The target is a bacterial BFN domain-containing protein.

Target sequence: MRILGLIFDPNLNTTVVVLLDPERERVLPIWIGPMEGNAIAIGMEKVATPRPMTHDLMKNFLEQFHVTVSKVVVTDLTDDTFYASVYLGVDGKELALDARPSDAIALAVRMEAPIYCAERVMEAAAELGLLKQRSDFSESEDMKRWLENLNPDDFGKYKM

Starting minibinder: QHFFFFFFFFLNLDKFSSVDDFIKYLKELFEENGVDDFIFEQVEKILKKYENSKNKSKFYIYIFIFALQVVVKSNLKKERQ

Computed backbone of the complex, before any changes:
């Protein structure tokens, strides 16, 4: 997956990180806090800060102990909460750490590690009505029906 | 078309003073990525229909995610040709 971008809404105090799965031709929105969104944005643009931010310190710590980040995975979506894992390489062994998706993504950007998403997360997001599209030519009519049936009052149901 | 494969976007919803500003942004996005005018017209109709909705900001987020999905499908289809 790739980070496609960030949507900031200061009025709702929310940020959406948008991931792209090019194989499925699908986007995955993940609602995060605004500070978490800023941490991702700073890492993506390589903005210099006067002091190391938390995720920069994490990177420096891992590098000092010769720990690699092989990948991050968005592993689960349960009770409207996304879960992630950071995969570490230590002395030829692989360790998985539980992490918030925002922290895993912020670290992945700094470590230049690949971002993956488990199929069950994509299926659960589709069932929650976040985005119910699979890419192919026949689904354009389904998109029109979905768009025609949009109701702004339904958008209050899905929170991080 | 190069917007999604060569750039990361940053979109602050505060920049849209009105629904018309958001519609203009989406129109430019669709034109730059070769999206069918019919799809834009459907998006415009829905945005105008709910222009006074109390959940406007959340609505803009979902519409923008839909627009990104459309643009991604258009761009990946071109890449495979």
């Amino acid at each position: 997956m790739r980070i496609l971008g960030l949507i900031f809404d200061p009025n709702l105090n929310t940020t959406v990180v948008v991931l792209l799965d090019p194989e499925r031709e699908r986007v995955l929105p993940i609602w995060i806090g605004p500070m978490e969104g800023n941490a991702i944005a700073i890492g993506m643009e390589k903005v210099a800060t006067p002091r190391p931010m938390t995720h920069d310190l994490m990177k420096n710590f891992l590098e000092q102990f010769h720990v690699t980040v092989s990948k991050v995975v968005v592993t689960d979506l349960t009770d409207d909460t996304f879960y992630a894992s950071v995969y570490l390489g230590v002395d030829g062994k692989e360790l998985a750490l539980d992490a918030r998706p925002s922290d895993a993504i912020a670290l992945a950007v700094r470590m230049e590690a690949p971002i993956y998403c488990a199929e069950r997360v994509m299926e659960a997001a589709a069932e929650l009505g976040l985005l119910k599209q699979r890419s192919d030519f026949s689904e354009s009519e389904d998109m029109k029906r979905w768009l025609e049936n949009l109701n702004p009052d339904d958008f209050g149901k899905y929170k991080m | 078309q190069h917007f999604f494969f060569f750039f990361f976007f940053f979109l602050n919803l505060d920049k849209f003073s009105s629904v018309d500003d958001f519609i203009k942004y989406l129109k430019e996005l669709f034109e730059e990525n070769g999206v069918d005018d019919f799809i834009f017209e459907q998006v415009e109709k829905i945005l105008k229909k709910y222009e006074n909705s109390k959940n406007k900001s959340k609505f803009y987020i979902y519409i923008f995610i839909f627009a990104l999905q459309v643009v991604v499908k258009s761009n990946l289809k071109k890449e495979r040709q």

All structures here, and all judgments of whether a mutation strengthens, weakens or preserves binding, come from computation rather than measurement.

## Variant 1: Y62D and L76Y

What happens when the binder's third helix takes Y62D and L76Y? Computed binding goes down sharply, and the starting design stays. Binder Y62 lay against target W31, L130 and F155, and binder L76 against target E25. The variant cannot be placed reliably on the target, so its contacts are unknown. A small, charged aspartate probably suits that hydrophobic patch poorly, though the two mutations are not tested separately.

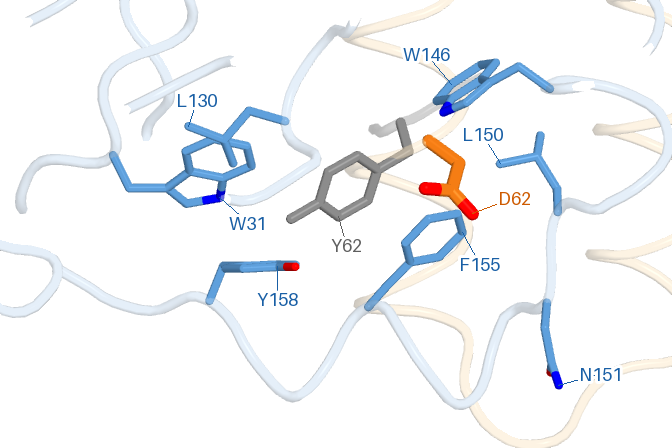
Binder Y62D is laid onto the earlier pose near target W31, L130 and F155, with the old side chain gray, the new one orange and target residues blue. These views use one predicted model apiece and draw its polar contacts as dashes; a bond that most other predictions lack is treated as absent in the text.

## Variant 2: F9Y and F10V

How does the binder's strand respond to F9Y and F10V? Predicted binding is about the same, and neither mutation is kept. Binder Y9 retains the backbone hydrogen bonds to target L4 and L6, but its packing shrinks to L4. Binder V10 still touches target F8 while losing L6, A41 and E45. The preserved backbone pairing may be why the thinner packing is tolerated.

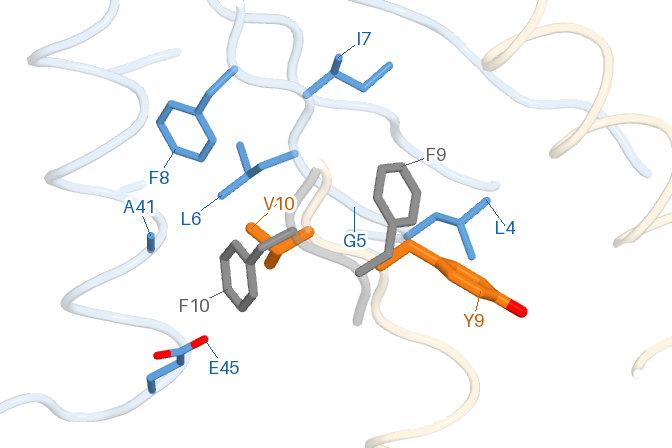
Binder F9Y and F10V are shown with target L4, L6, F8, A41 and E45.

## Variant 3: F10L and F59W

What about F10L in the strand, with F59W in the third helix? This is a far poorer predicted binder, and it is set aside. Binder F10 rested on target L6, F8, A41 and E45, and binder F59 on target L150, P152 and F155. No dependable model of the new complex emerges. Since position 10 has just tolerated valine, the bulky tryptophan is the likelier cause, but that is an inference.

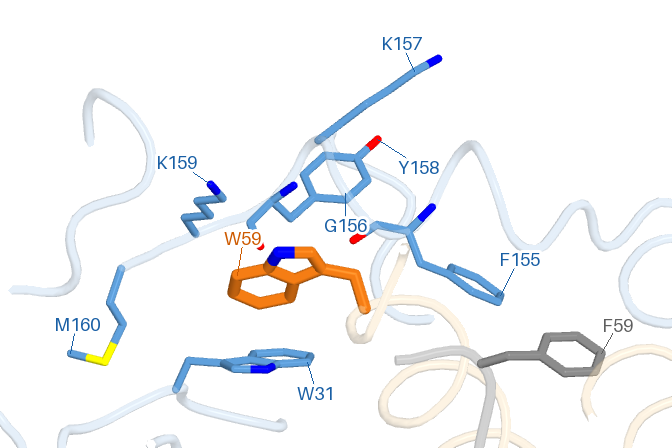
Binder F59W is overlaid on the earlier pose, near target W31, F155 and Y158.

## Variant 4: F10Q and F59V

How do the same positions fare with F10Q and F59V? Computed binding holds roughly level, so the starting design remains the best design so far. Binder Q10 trades the ring's packing for a hydrogen bond to target E45, while binder V59 has no lasting contact. Binder F8 shifts from target L4 toward L6 and A41, perhaps covering for the missing ring. Neither replaced phenylalanine seems essential here.

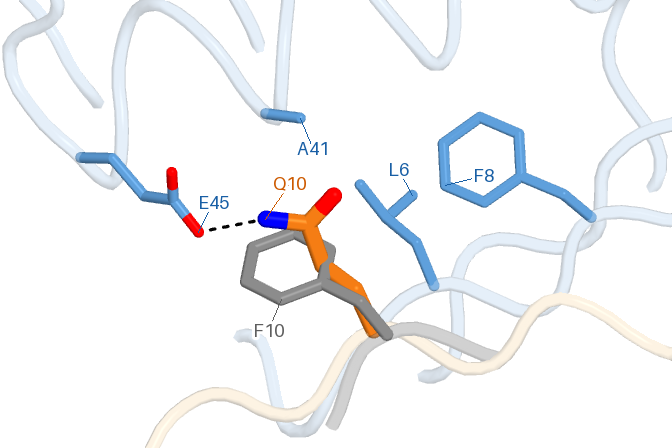
Binder F10Q is shown with target L6, F8, A41 and E45.

## Variant 5: F8Y and F38E

What follows from F8Y, just before the binder's strand, and F38E in its second helix? The variant is predicted to bind better, and both mutations carry forward. Binder F8 touched target I3, L4 and M44; the tyrosine lies against M44 and E45 and hydrogen-bonds to E45. Binder residue 38 exchanges packing against target K144 for a hydrogen bond to S140. Either new polar group could account for the gain.

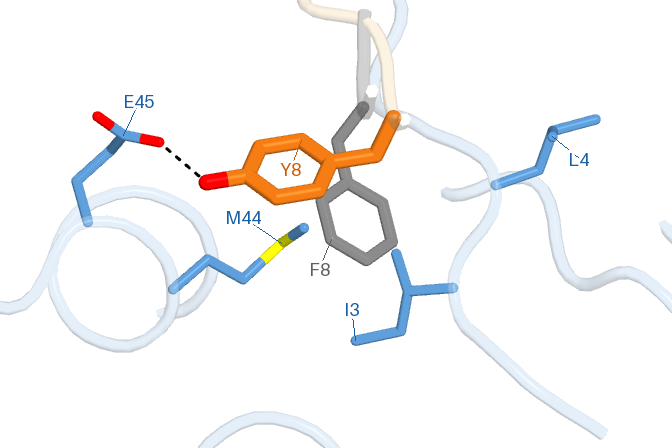
Binder F8Y is shown with target I3, L4, M44 and E45.

## Variant 6: F9I and L76Q

Where do F9I and L76Q take the design? Computed binding falls steeply, and both are discarded. Binder F9 paired with the target's strand and covered its L4, G5, L6, I7 and V18, while binder L76 touched target E25. The variant's placement is too uncertain to compare contacts. Isoleucine may be a poor substitute for a broad, flat ring, although the glutamine could also contribute.

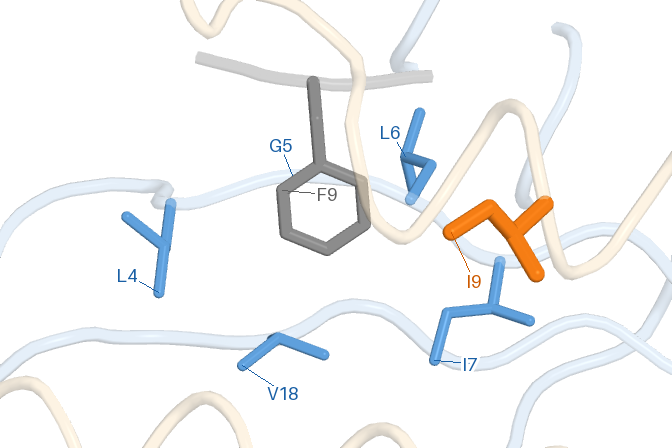
Binder F9I is superimposed on the earlier pose beside target L4, G5, L6, I7 and V18.

## Variant 7: L76F

What does L76F do alone? It makes a better predicted binder, which becomes the best design so far. Near the end of the binder's third helix, leucine reached only target E25. Phenylalanine keeps that contact and extends to P22 in a target loop. Aromatic rings often sit well against proline, which plausibly explains the gain.

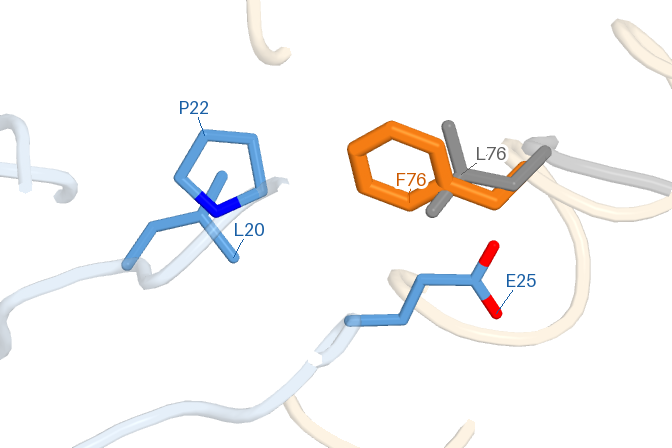
Binder L76F is shown with target L20, P22 and E25.

## Variant 8: F9T and R80H

What is the effect of F9T with R80H? The variant is predicted to bind much worse and is dropped. Binder T9 keeps the backbone hydrogen bonds to target L4 and L6 but loses the ring's packing. In the third helix, binder H80 gives up arginine's salt bridge to target E25. Binder Y8 also loses its hydrogen bonds to target M44 and E45. Strand pairing apparently cannot offset these combined losses.

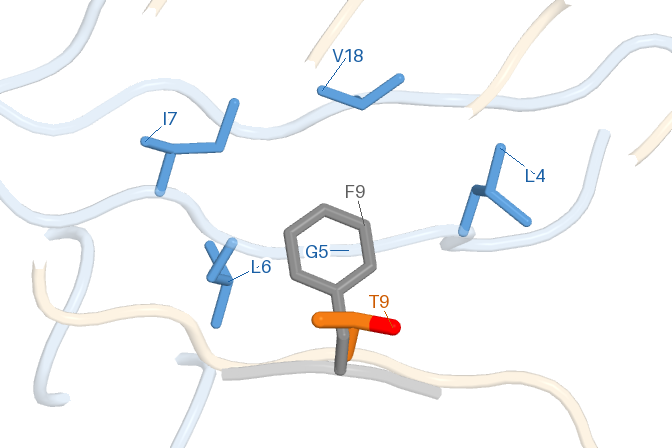
Binder F9T is shown with target L4, G5, L6, I7 and V18.

## Variant 9: Q69M

How does Q69M, midway along the third helix, play out? Computed binding goes far down, so glutamine stays. Binder Q69 hydrogen-bonded to the backbone of target E25 and V27. Methionine touches target V27, L131 and F137 but has no amide to make those bonds, and the salt bridge from binder K73 to target E25 also disappears. Hydrophobic contact seems a poor replacement for this polar anchor.

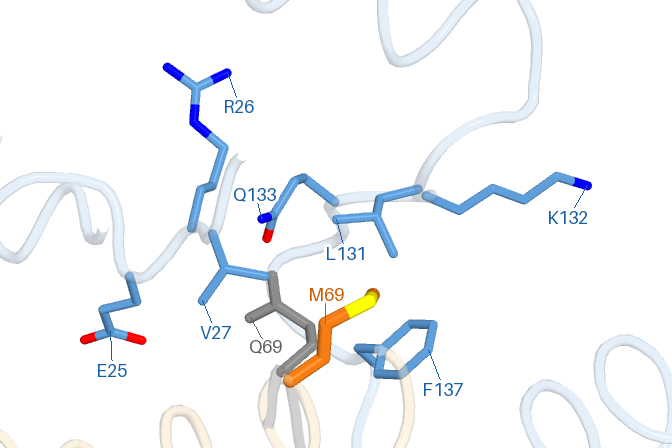
Binder Q69M is shown with target E25, V27, L131 and F137.

## Variant 10: S57R

What if S57R puts a long, positive side chain early in the third helix? Predicted binding barely moves, and serine is retained. Binder S57 touched target L12; arginine adds contact with N11 and a salt bridge to D9. However, binder D14 now sits near the like-charged target D9, and some packing against target P152 and F155 is lost. Gains and costs may cancel.

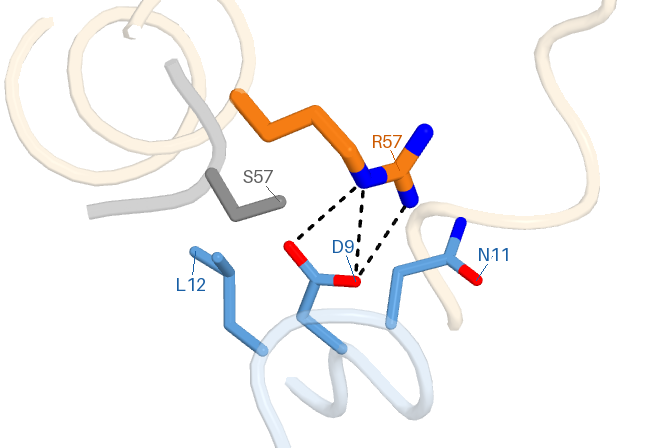
Binder S57R is shown with target D9, N11 and L12.

## Variant 11: Y8F and L68A

What comes of pairing Y8F with L68A? The result is a much poorer predicted binder, and neither mutation is adopted. Without its hydroxyl, binder residue 8 loses hydrogen bonds to target E45 and the M44 backbone. In the third helix, binder L68 nestled against target L4 and V18, whereas alanine only grazes L4 and V27. Both the polar and the hydrophobic loss could matter.

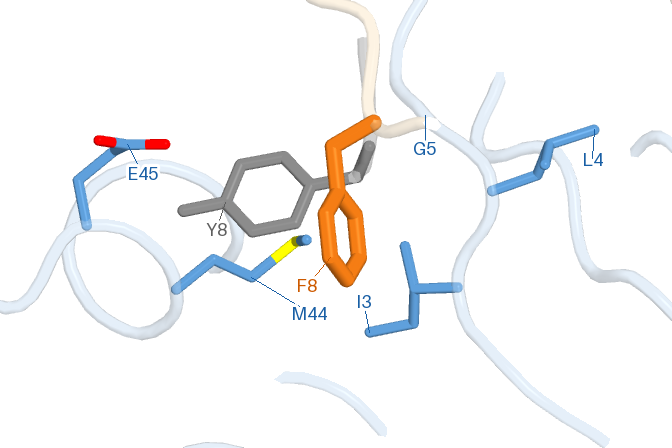
Binder Y8F is shown with target I3, M44 and E45.

## Variant 12: L13I and K73E

How do L13I and K73E affect the design? Computed binding goes up, making this the best design so far. Just after the strand, binder I13 preserves leucine's contacts with target I7, F8 and D9. In the third helix, binder residue 73 gives up its salt bridge to target E25, instead touching Q133 and hydrogen-bonding to the R134 backbone. Binder D36 also gains a salt bridge to target R134. This rearrangement may explain the gain, but neither mutation is isolated.

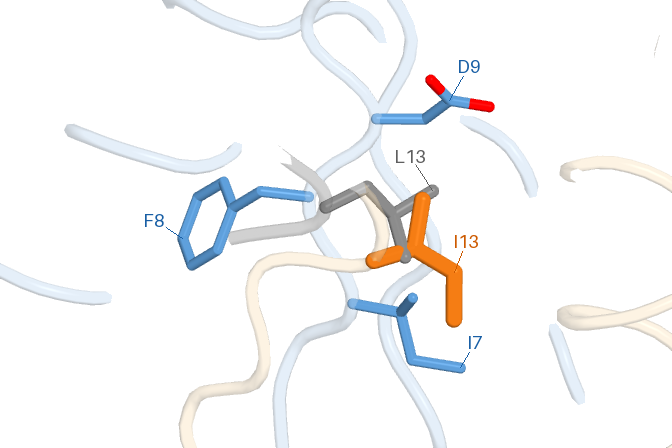
Binder L13I is shown with target I7, F8 and D9.

## Variant 13: E38F and V43F

What do E38F and V43F bring to the second helix? The variant is predicted to bind worse and is not kept. Binder E38 had no persistent contact by now, while phenylalanine there touches target S140. Binder F43 adds target L147 to valine's contact with M143. The salt bridge between binder D36 and target R134 is lost, but binder E73 gains one with target R26, so the contacts do not clearly explain the decline.

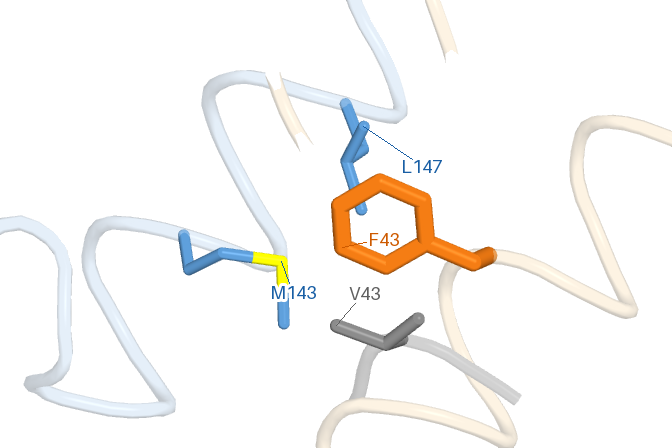
Binder V43F is shown with target M143 and L147.

## Variant 14: F10Y and I61M

And F10Y together with I61M? Computed binding goes down, so both are left behind. Binder Y10 gains a hydrogen bond to target E45 but loses contact with M44. In the third helix, binder M61 keeps target I7 and swaps D9 for V16. The salt bridge from binder D36 to target R134 again disappears, which may contribute, although binder E73 forms one with target K132.

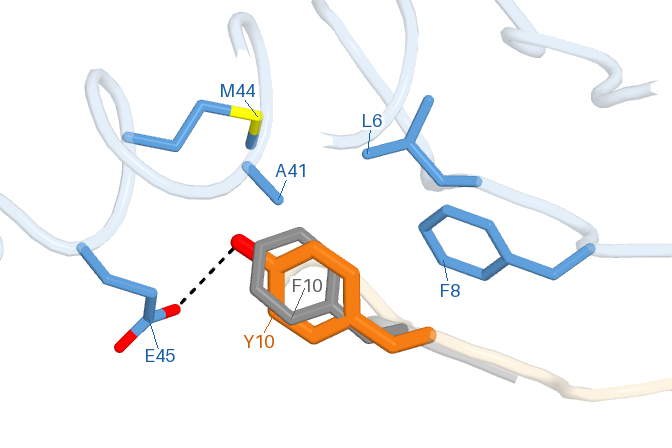
Binder F10Y is shown with target L6, F8, A41, M44 and E45.

## Variant 15: N55K

What does N55K do in the loop before the third helix? It yields a far poorer predicted binder, and asparagine stays. Binder N55 had no stable contact with the target, and the variant has no trustworthy bound arrangement. The contacts leave this result unexplained; one possibility is that asparagine supports the loop's shape.

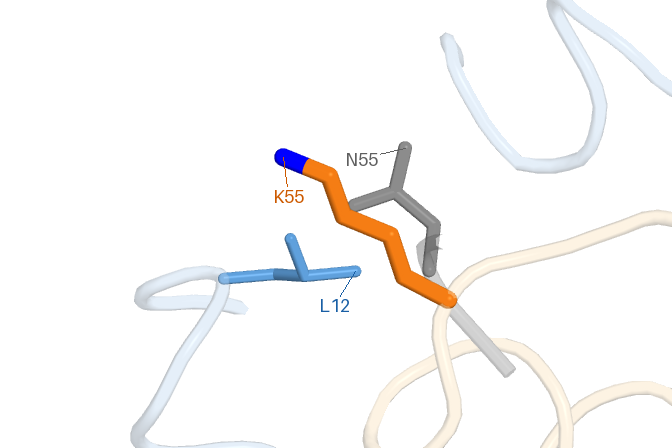
Binder N55K is laid onto the earlier pose near target L12.

## What the predictions favor

The best design overall is variant 12, which carries F8Y, L13I, F38E, K73E and L76F and is predicted to bind far better than the start.

Final sequence: QHFFFFFYFFLNIDKFSSVDDFIKYLKELFEENGVDDEIFEQVEKILKKYENSKNKSKFYIYIFIFALQVVVESNFKKERQ

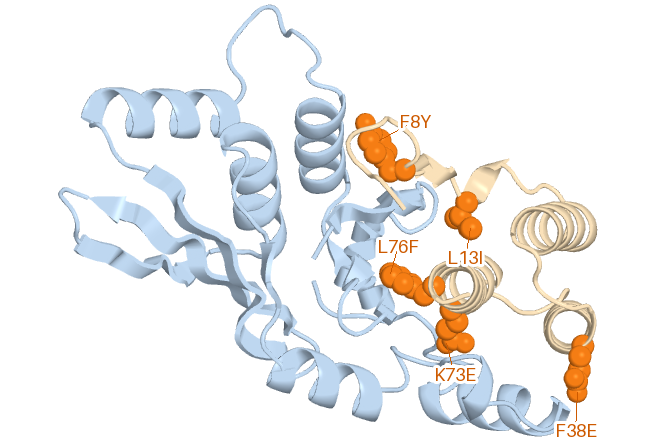
The final complex shows the target in pale blue and the binder in pale orange, with side chains that differ from the start as orange spheres.

The predictions favor a binder whose residues 9 to 13 pair, backbone to backbone, with target L4, L6 and F8. An aromatic ring appears preferred at binder position 9, and tyrosine at position 8 offers both packing and a hydrogen bond to target E45, though the evidence for each comes from paired mutations. Binder position 10 retains phenylalanine but tolerates valine or glutamine in some combinations.

Along the third helix, the favored design sets large hydrophobic side chains against the target: binder Y62 and I65 on target W31, binder F66 on target M143 and W146, and binder L68 on target L4. Single mutations give the clearest support to binder Q69, which bonds to the target backbone, and binder F76, which reaches target P22. Polar links complete the interface, from binder R80 to target E25 and from binder D36 and E73 to target R134.

The predictions argue against methionine at binder position 69 and lysine at 55. Less certainly, they disfavor aspartate at 62, alanine at 68, isoleucine or threonine at 9, histidine at 80 and added bulk at 43 or 59. An extra salt bridge or hydrogen bond does not by itself raise computed binding, so weigh each new contact against those it displaces.